# A nanobody against a DUF3168 domain-containing protein

A tyrosine projects from a loop near the N-terminus of the target, a DUF3168 domain-containing protein from Bacillaceae. The nanobody covers this loop, neighbouring helices and a strand edge. Structures and binding effects here are all model predictions, and experiments might show otherwise.

Target: MSEVKGLYDIDSLDIAYQLLINNEELMGLAGSPDKVFKYHVPEEHREKSPIIRLHPISELPTEYADNQQLGWDCILQIDVWDSQNARKIALKINELMKTIDFKQSTPTYEFDEETYLIRDGRRYRGTILADKDLQE

Starting nanobody: QVQLQESGGGSVQAGGSLRLSCVASGSILVLIAMDWYRQAPGKQRELVAGINFDGKIGYGDFVKGRFTISRDNAKNTVYLQMDSLKPEDTAVYYCAAVVLPGGRYIDRYWGHGTQVTVSS

The two are predicted to dock like this:
């Protein structure tokens, strides 16, 4: 049998990642897609601001639409580190996340005295729906 | 709202090569994966190859290293390089894409197909 299973393992992290790196305005603010990381920021990149990191908080199969069998309640953490523009970048990220009906939490804003970077941290909650036959 | 356009089909002698292309356009917020399927007369449609946004690739068992899928993310385009073609590869080849066009609903979209004919 073919090894096509797993091509459509769709999770909210990957969808959000692709949404962010494909937006020209956001990439102009960040400098490049190489500033956007899933899960962790490699050590060699930790002081090369701006830095955007996405990581999952939860993804639960708790909801589905009529005629569609799959829905996921998703919570993602998205952090931005920058010396000057962390909030500006985070606001643009929020605009993009709204296009997929994800809603942000109250932001956390922290200053790192060792790096002099500002962190804007937000959680995004939403539901992703997919046709059941996509998982075959 | 999402359109897929295949090209590169045609006729070739056994042992020959063809390169298929498929361009996705329209309302595309996230392009999750692009695939090639084929359907010969009297047979069920079968997966040939697929590639997702991470570059993970899958091939149908019958491919046995003869075909190579690749993509150009900047152009929302997928390619299928078909080498060592056999008469049994004769089929209509369909492009498919798994897309989030907007909002939160992910779906699969299909092209119209392109004929590949391999003569002995």
């Amino acid at each position: 049998m073919s090894e096509v299973k797993g091509l459509y393992d769709i999770d909210s992290l990957d969808i959000a990642y692709q949404l962010l790196i494909n937006n020209e305005e956001l990439m102009g603010l960040a400098g490049s897609p190489d500033k956007v990381f899933k899960y962790h920021v490699p050590e060699e990149h930790r002081e090369k601001s701006p830095i955007i990191r996405l990581h999952p908080i939860s993804e639960l199969p708790t909801e589905y639409a009529d005629n569609q069998q799959l829905g996921w309640d998703c919570i993602l953490q998205i952090d931005v580190w920058d010396s000057q523009n962390a909030r500006k970048i985070a606001l643009k990220i929020n605009e993009l996340m709204k296009t997929i009906d994800f809603k942000q939490s109250t932001p956390t804003y922290e200053f790192d005295e060792e790096t002099y970077l500002i962190r804007d941290g937000r959680r995004y909650r939403g539901t992703i729906l997919a046709d059941k036959d996509l998982q075959e | 709202q999402v359109q897929l356009q295949e090209s590169g089909g045609g006729s070739v002698q056994a042992g020959g090569s063809l390169r298929l292309s498929c361009v996705a356009s329209g309302s595309i917020l996230v392009l999750i994966a692009m695939d090639w399927y084929r359907q010969a007369p009297g047979k069920q449609r079968e997966l040939v190859a697929g590639i997702n946004f991470d570059g993970k690739i899958g091939y149908g068992d019958f491919v046995k290293g003869r075909f190579t899928i690749s993509r150009d993310n900047a152009k929302n385009t997928v390619y299928l390089q078909m080498d060592s073609l056999k008469p049994e590869d004769t089929a209509v080849y369909y492009c498919a894409a798994v897309v989030l066009p907007g909002g939160r609903y992910i779906d699969r979209y299909w092209g119209h197909g392109t004929q590949v004919t391999v003569s002995s």

Numbering is sequential along each chain, not an antibody scheme. Each variant is built on the baseline, the best design so far, and compared with it.

## Gly103→Glu/Tyr105→Asn

Bearing Gly103→Glu/Tyr105→Asn in CDR3, the binder is predicted to bind less strongly. Asn105 still touches target Leu129, but Glu103 loses glycine's backbone hydrogen bond to target Thr99, and binder Arg104 loses its own to Leu129. The loop may be pulling away from the target.

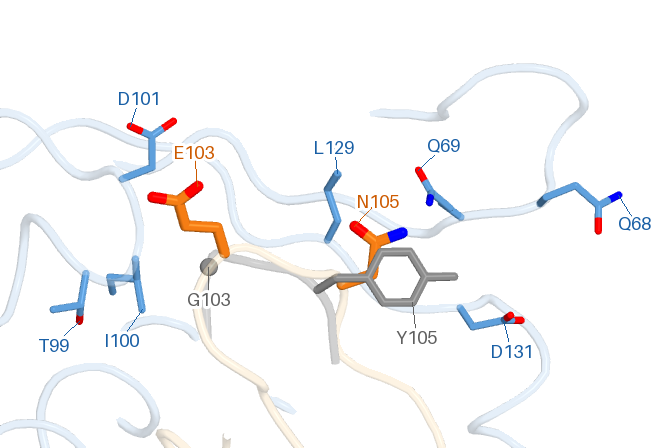
Gly103→Glu/Tyr105→Asn near target Thr99 and Leu129, with old side chains gray, new ones orange and target residues blue. Each close-up shows one of several predicted models, with close polar atoms joined by dashes; the text goes by what most predictions agree on, which may be fewer bonds.

## Met34→Leu/Asp54→Asn

Introduced into the binder, Met34→Leu/Asp54→Asn improves predicted affinity and sets a new baseline. CDR1 position 34 has no steady target contact either way. In CDR2, Asp54 sits beside the equally negative target Asp14, whereas neutral Asn54 hydrogen-bonds to it. Trading repulsion for a bond is the likely benefit, though neither mutation is tried alone.

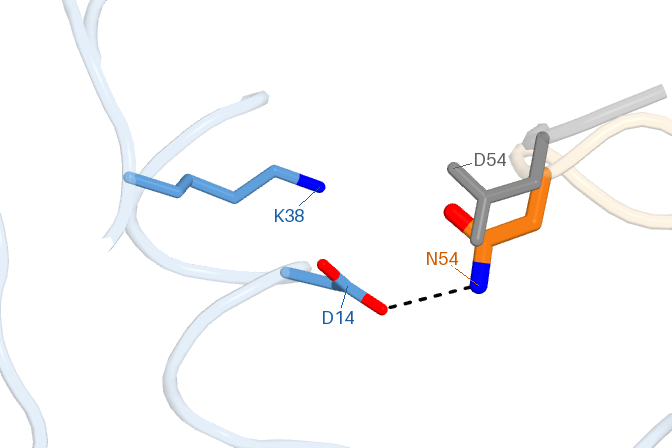
Asp54→Asn with target Asp14 and Lys38.

## Lys56→Arg/Gly58→Ser

With Lys56→Arg/Gly58→Ser in CDR2, the binder appears to match the baseline in predicted binding, and the pair is dropped. Position 56 exchanges contact with target Gly6 and Leu7 for a salt bridge to Asp9. Ser58 settles against Leu7, but binder Leu47 and Asn52 lose packing, perhaps cancelling the gains.

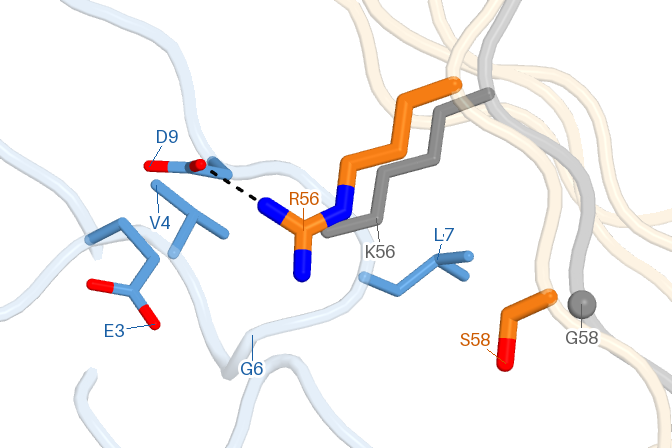
Lys56→Arg/Gly58→Ser with target Gly6, Leu7 and Asp9.

## Arg104→Pro/Asp107→Arg

With Arg104→Pro/Asp107→Arg, predicted affinity rises, and both CDR3 mutations carry forward. Position 104 keeps its backbone bond to target Leu129, while its packing moves from Thr127 and Leu129 to target Ile100 and Asp101. Proline may also stiffen the loop. Arg107 only grazes target Asp131, but offers an opposite charge where aspartate had no steady contact.

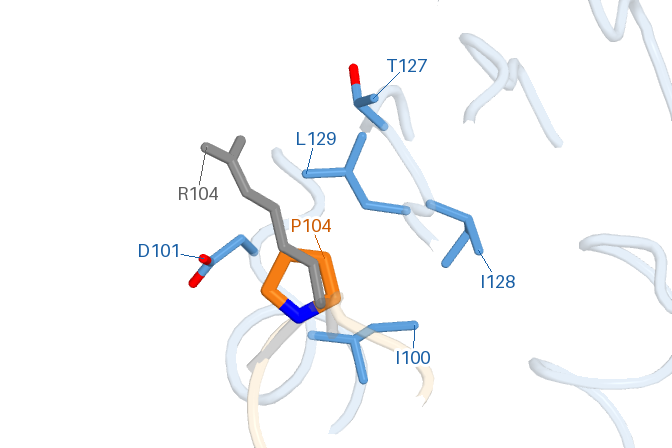
Arg104→Pro with target Ile100, Asp101, Thr127 and Leu129.

## Gly58→Ala/Arg107→His

Bearing Gly58→Ala/Arg107→His, the binder has about the same predicted strength, so the baseline stands. Ala58 rests against target Glu3 and Leu7, while His107 gives up the faint contact with target Asp131. Either both changes matter little or they offset each other.

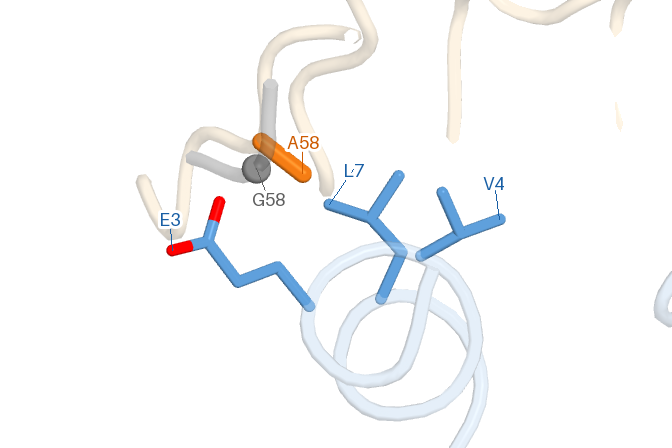
Gly58→Ala with target Glu3, Val4 and Leu7.

## Val98→Ile/Ile106→Gln

Introduced into CDR3, Val98→Ile/Ile106→Gln severely compromises predicted affinity, and no reliable bound arrangement emerges. In the baseline, Val98 lies against target Tyr8 and Leu134, and Ile106 nestles among target Ile128, Ala130 and Leu134. Polar glutamine plausibly suits this nonpolar patch poorly, though crowding by Ile98 could contribute.

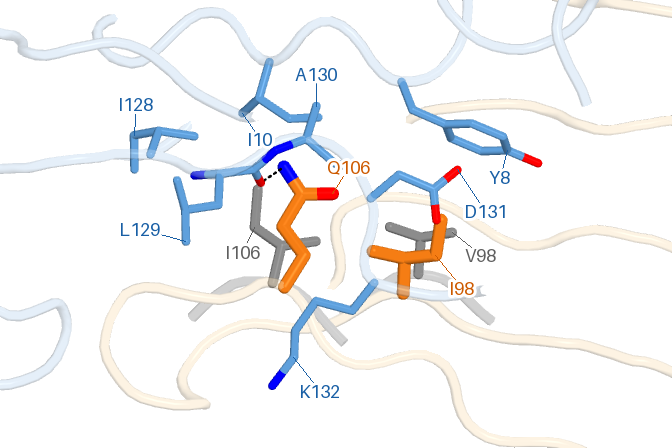
Val98→Ile/Ile106→Gln near target Tyr8, Ile128 and Ala130.

## Val98→Leu/Tyr105→Pro

With Val98→Leu/Tyr105→Pro in place, the binder is expected to underperform the baseline. Leu98 keeps valine's partners. Pro105 retains target Leu129 but loses tyrosine's contact with Ala130 and hydrogen bond to Asp131. That shorter reach may explain the decline, although binder Ile32 and Leu100 also change contacts.

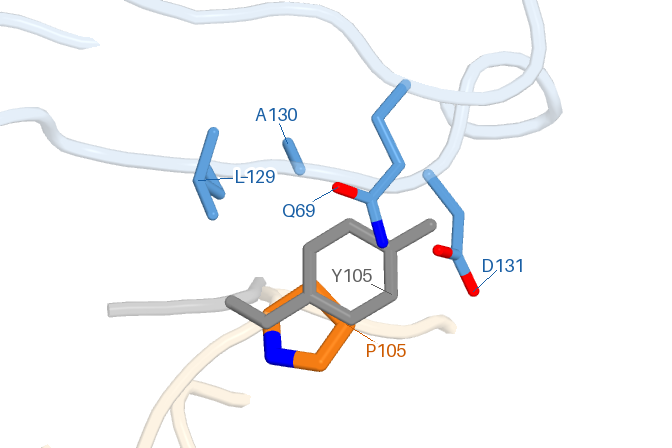
Tyr105→Pro with target Leu129, Ala130 and Asp131.

## Asp35→Tyr/Pro104→Gly

With Asp35→Tyr/Pro104→Gly, computed affinity stays about where it was, and neither mutation is kept. In CDR1, Tyr35 swaps a hydrogen bond to target Tyr8 for contact with Leu7. Gly104 loses proline's packing but preserves the backbone bond to target Leu129. Neither original side chain seems indispensable.

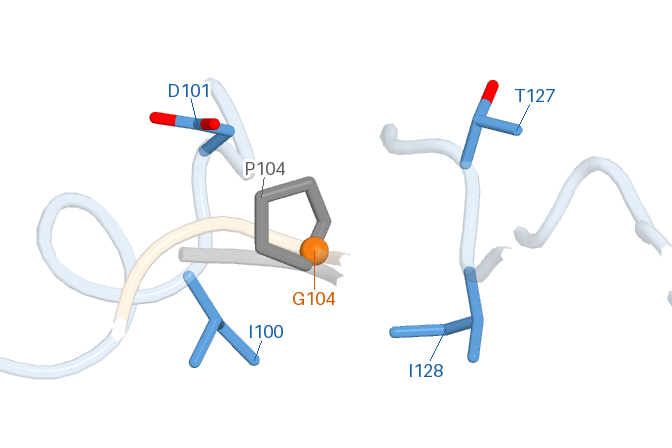
Pro104→Gly with target Ile100, Asp101 and Thr127.

## Asn52→Arg/Leu100→Phe

Bearing Asn52→Arg/Leu100→Phe, the binder is predicted to bind far less strongly. In CDR2, Asn52 hydrogen-bonds to the backbone of target Leu7, whereas arginine merely brushes Tyr8 and Asp9. CDR3 Phe100 adds target Ile100 and Ile128 to its Ile15 contact, yet the Asn54 bond to target Asp14 and the Gly103 bond to target Thr99 both disappear. The bulkier residues may displace their loops.

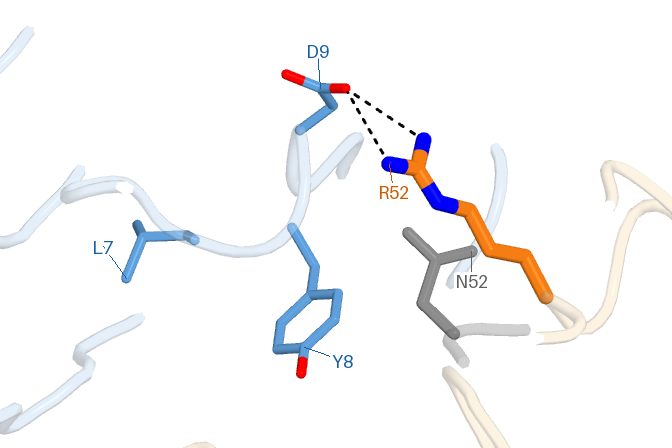
Asn52→Arg with target Leu7, Tyr8 and Asp9.

## Tyr105→Arg/Arg108→Asn

Introduced into CDR3, Tyr105→Arg/Arg108→Asn roughly conserves predicted affinity, leaving the baseline unchanged. Arg105 still lies against target Leu129 and reaches Asp131 with a salt bridge, so a long polar side chain can apparently replace tyrosine. Asn108 keeps contact with target Leu134 but loses the hydrogen bond to Tyr8.

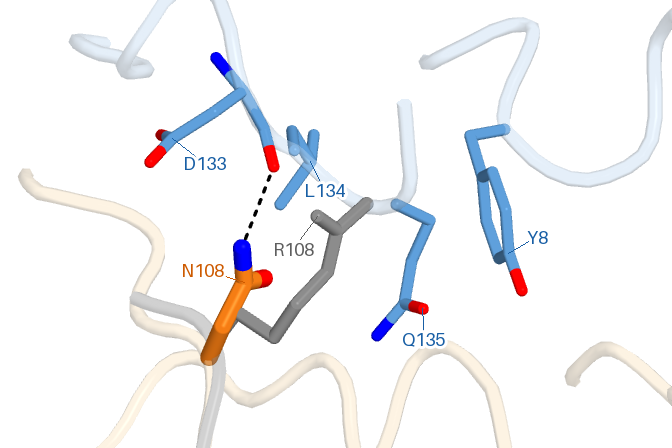
Arg108→Asn with target Tyr8 and Leu134.

## Gly103→Val/Ile106→Val

With Gly103→Val/Ile106→Val in place, the binder falls behind the baseline in predicted binding. Val103, like glutamate earlier, loses the backbone bond to target Thr99. The shorter Val106 gains a backbone bond to target Asp131 but no longer reaches Ile128. Either loss could be responsible.

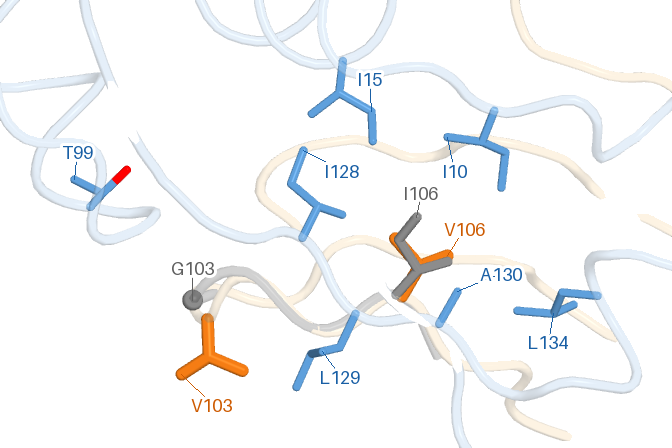
Gly103→Val/Ile106→Val with target Thr99, Ile128, Ala130 and Leu134.

## Phe53→Val/Gly58→Ile

With Phe53→Val/Gly58→Ile, predicted affinity rises, and this CDR2 variant becomes the baseline. Val53 keeps target Gln18 but gives up Asp14 and Ile15, while Ile58 has no steady contact. These local changes do not explain the gain. CDR1 may seat better, since binder Ile32 now reaches target Ile15 and the backbone of binder Leu29 bonds to target Asn22.

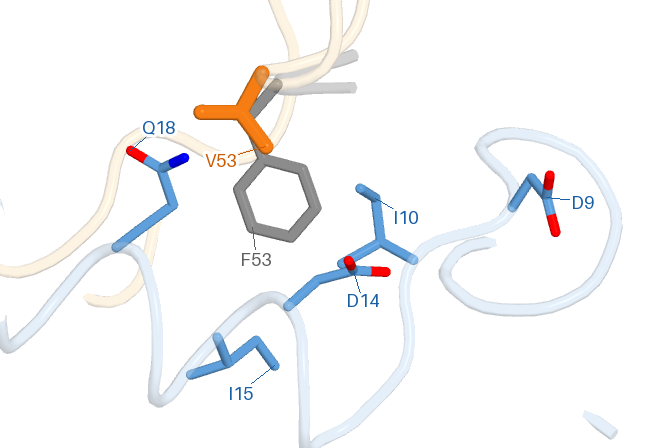
Phe53→Val with target Asp14, Ile15 and Gln18.

## Asn52→Gln/Gly102→Val

Bearing Asn52→Gln/Gly102→Val, the binder is expected to bind much less strongly. CDR3 position 102 only skims target Thr99 either way. Gln52 moves asparagine's hydrogen bonding from the backbone of target Tyr8 to that of Leu7 and Asp9, and loses Ile10. Binder Asn54 again leaves target Asp14, suggesting that a longer residue at 52 shifts CDR2.

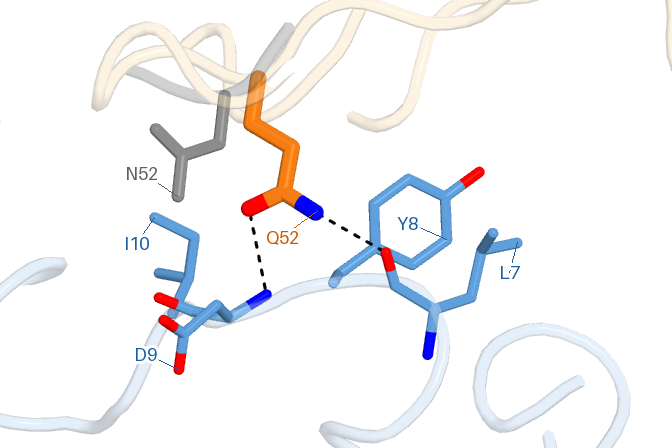
Asn52→Gln with target Leu7, Tyr8, Asp9 and Ile10.

## Ile32→Val/Gly103→Lys

Introduced into the binder, Ile32→Val/Gly103→Lys sharply lowers predicted affinity. In CDR1, Val32 keeps target Ile10 but falls short of Ile15. Lys103 loses the bond to target Thr99, and binder Asn52 loses its bond to the target's Tyr8 backbone. Position 103 may need a backbone shape that glycine adopts most easily, though the shortened Val32 could share the blame.

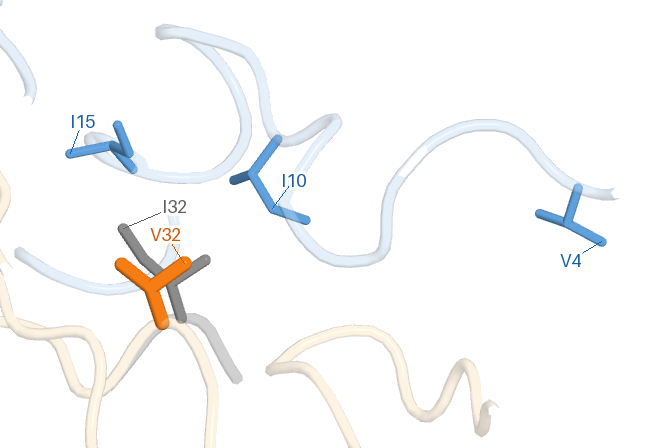
Ile32→Val with target Ile10 and Ile15.

## Leu100→Ile/Gly102→Gln

With Leu100→Ile/Gly102→Gln in CDR3, the binder is predicted to outbind the baseline, and both mutations are kept. Binder position 100 switches from target Ile100 to Ile15, while Gln102, like glycine, hardly meets target Thr99. Binder Leu29 gains contact with Thr99 and Val53 with target Ile10, as other contacts fade. Better nonpolar fit is possible, but the cause is unclear.

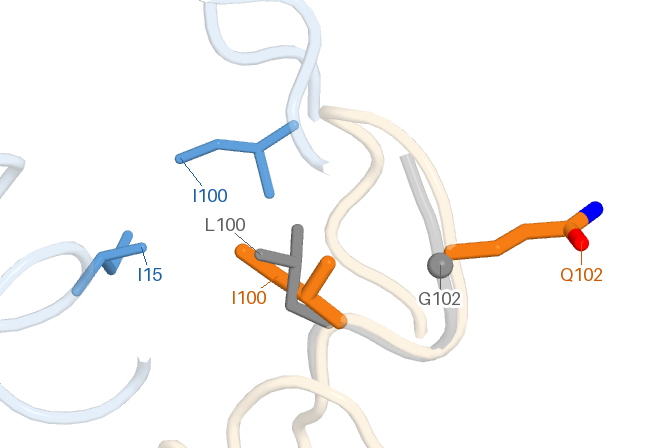
Leu100→Ile/Gly102→Gln with target Ile15 and Ile100.

## The final design

That variant is the best overall, with far stronger predicted binding than the start and a confidently modelled interface. It carries Met34→Leu/Phe53→Val/Asp54→Asn/Gly58→Ile/Leu100→Ile/Gly102→Gln/Arg104→Pro/Asp107→Arg.

Final nanobody: QVQLQESGGGSVQAGGSLRLSCVASGSILVLIALDWYRQAPGKQRELVAGINVNGKIIYGDFVKGRFTISRDNAKNTVYLQMDSLKPEDTAVYYCAAVVIPQGPYIRRYWGHGTQVTVSS

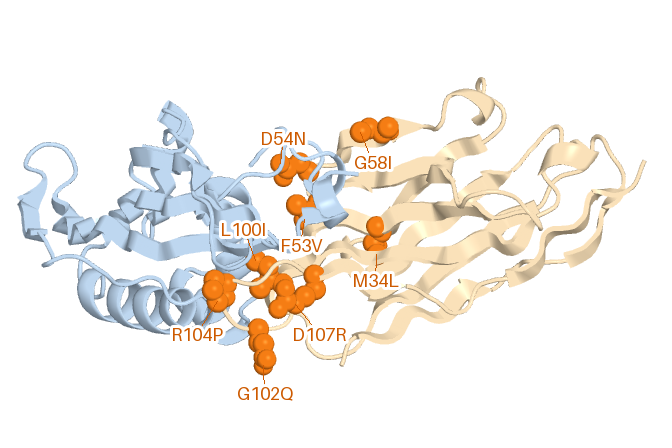
The final complex, with the target pale blue, the binder pale orange and side chains that differ from the start as orange spheres.

## What the target wants

Because mutations come in pairs, single-position preferences remain inferences. The predictions favor aliphatic side chains on the target's nonpolar surface: binder Ile32 against Leu7, Ile10 and Ile15, binder Ile100 against Ile15, and binder Val98 and Ile106 against Leu134, with Ile106 also reaching Ile128 and Ala130.

They also favor backbone hydrogen bonds from binder Gly103 to target Thr99, and from binder positions 104 and 106 to target Leu129. Compact Asn52 suits the backbone around target Tyr8. The target's acidic residues suit neutral or positive partners: in the final model, binder Asn54 bonds to Asp14, while Lys56 and Arg107 form salt bridges with Asp9 and Asp131.

The predictions argue against replacing binder Gly103, lengthening Asn52, shortening Ile32 or Tyr105, making Ile106 smaller or polar, enlarging Val98, or placing an acid beside target Asp14.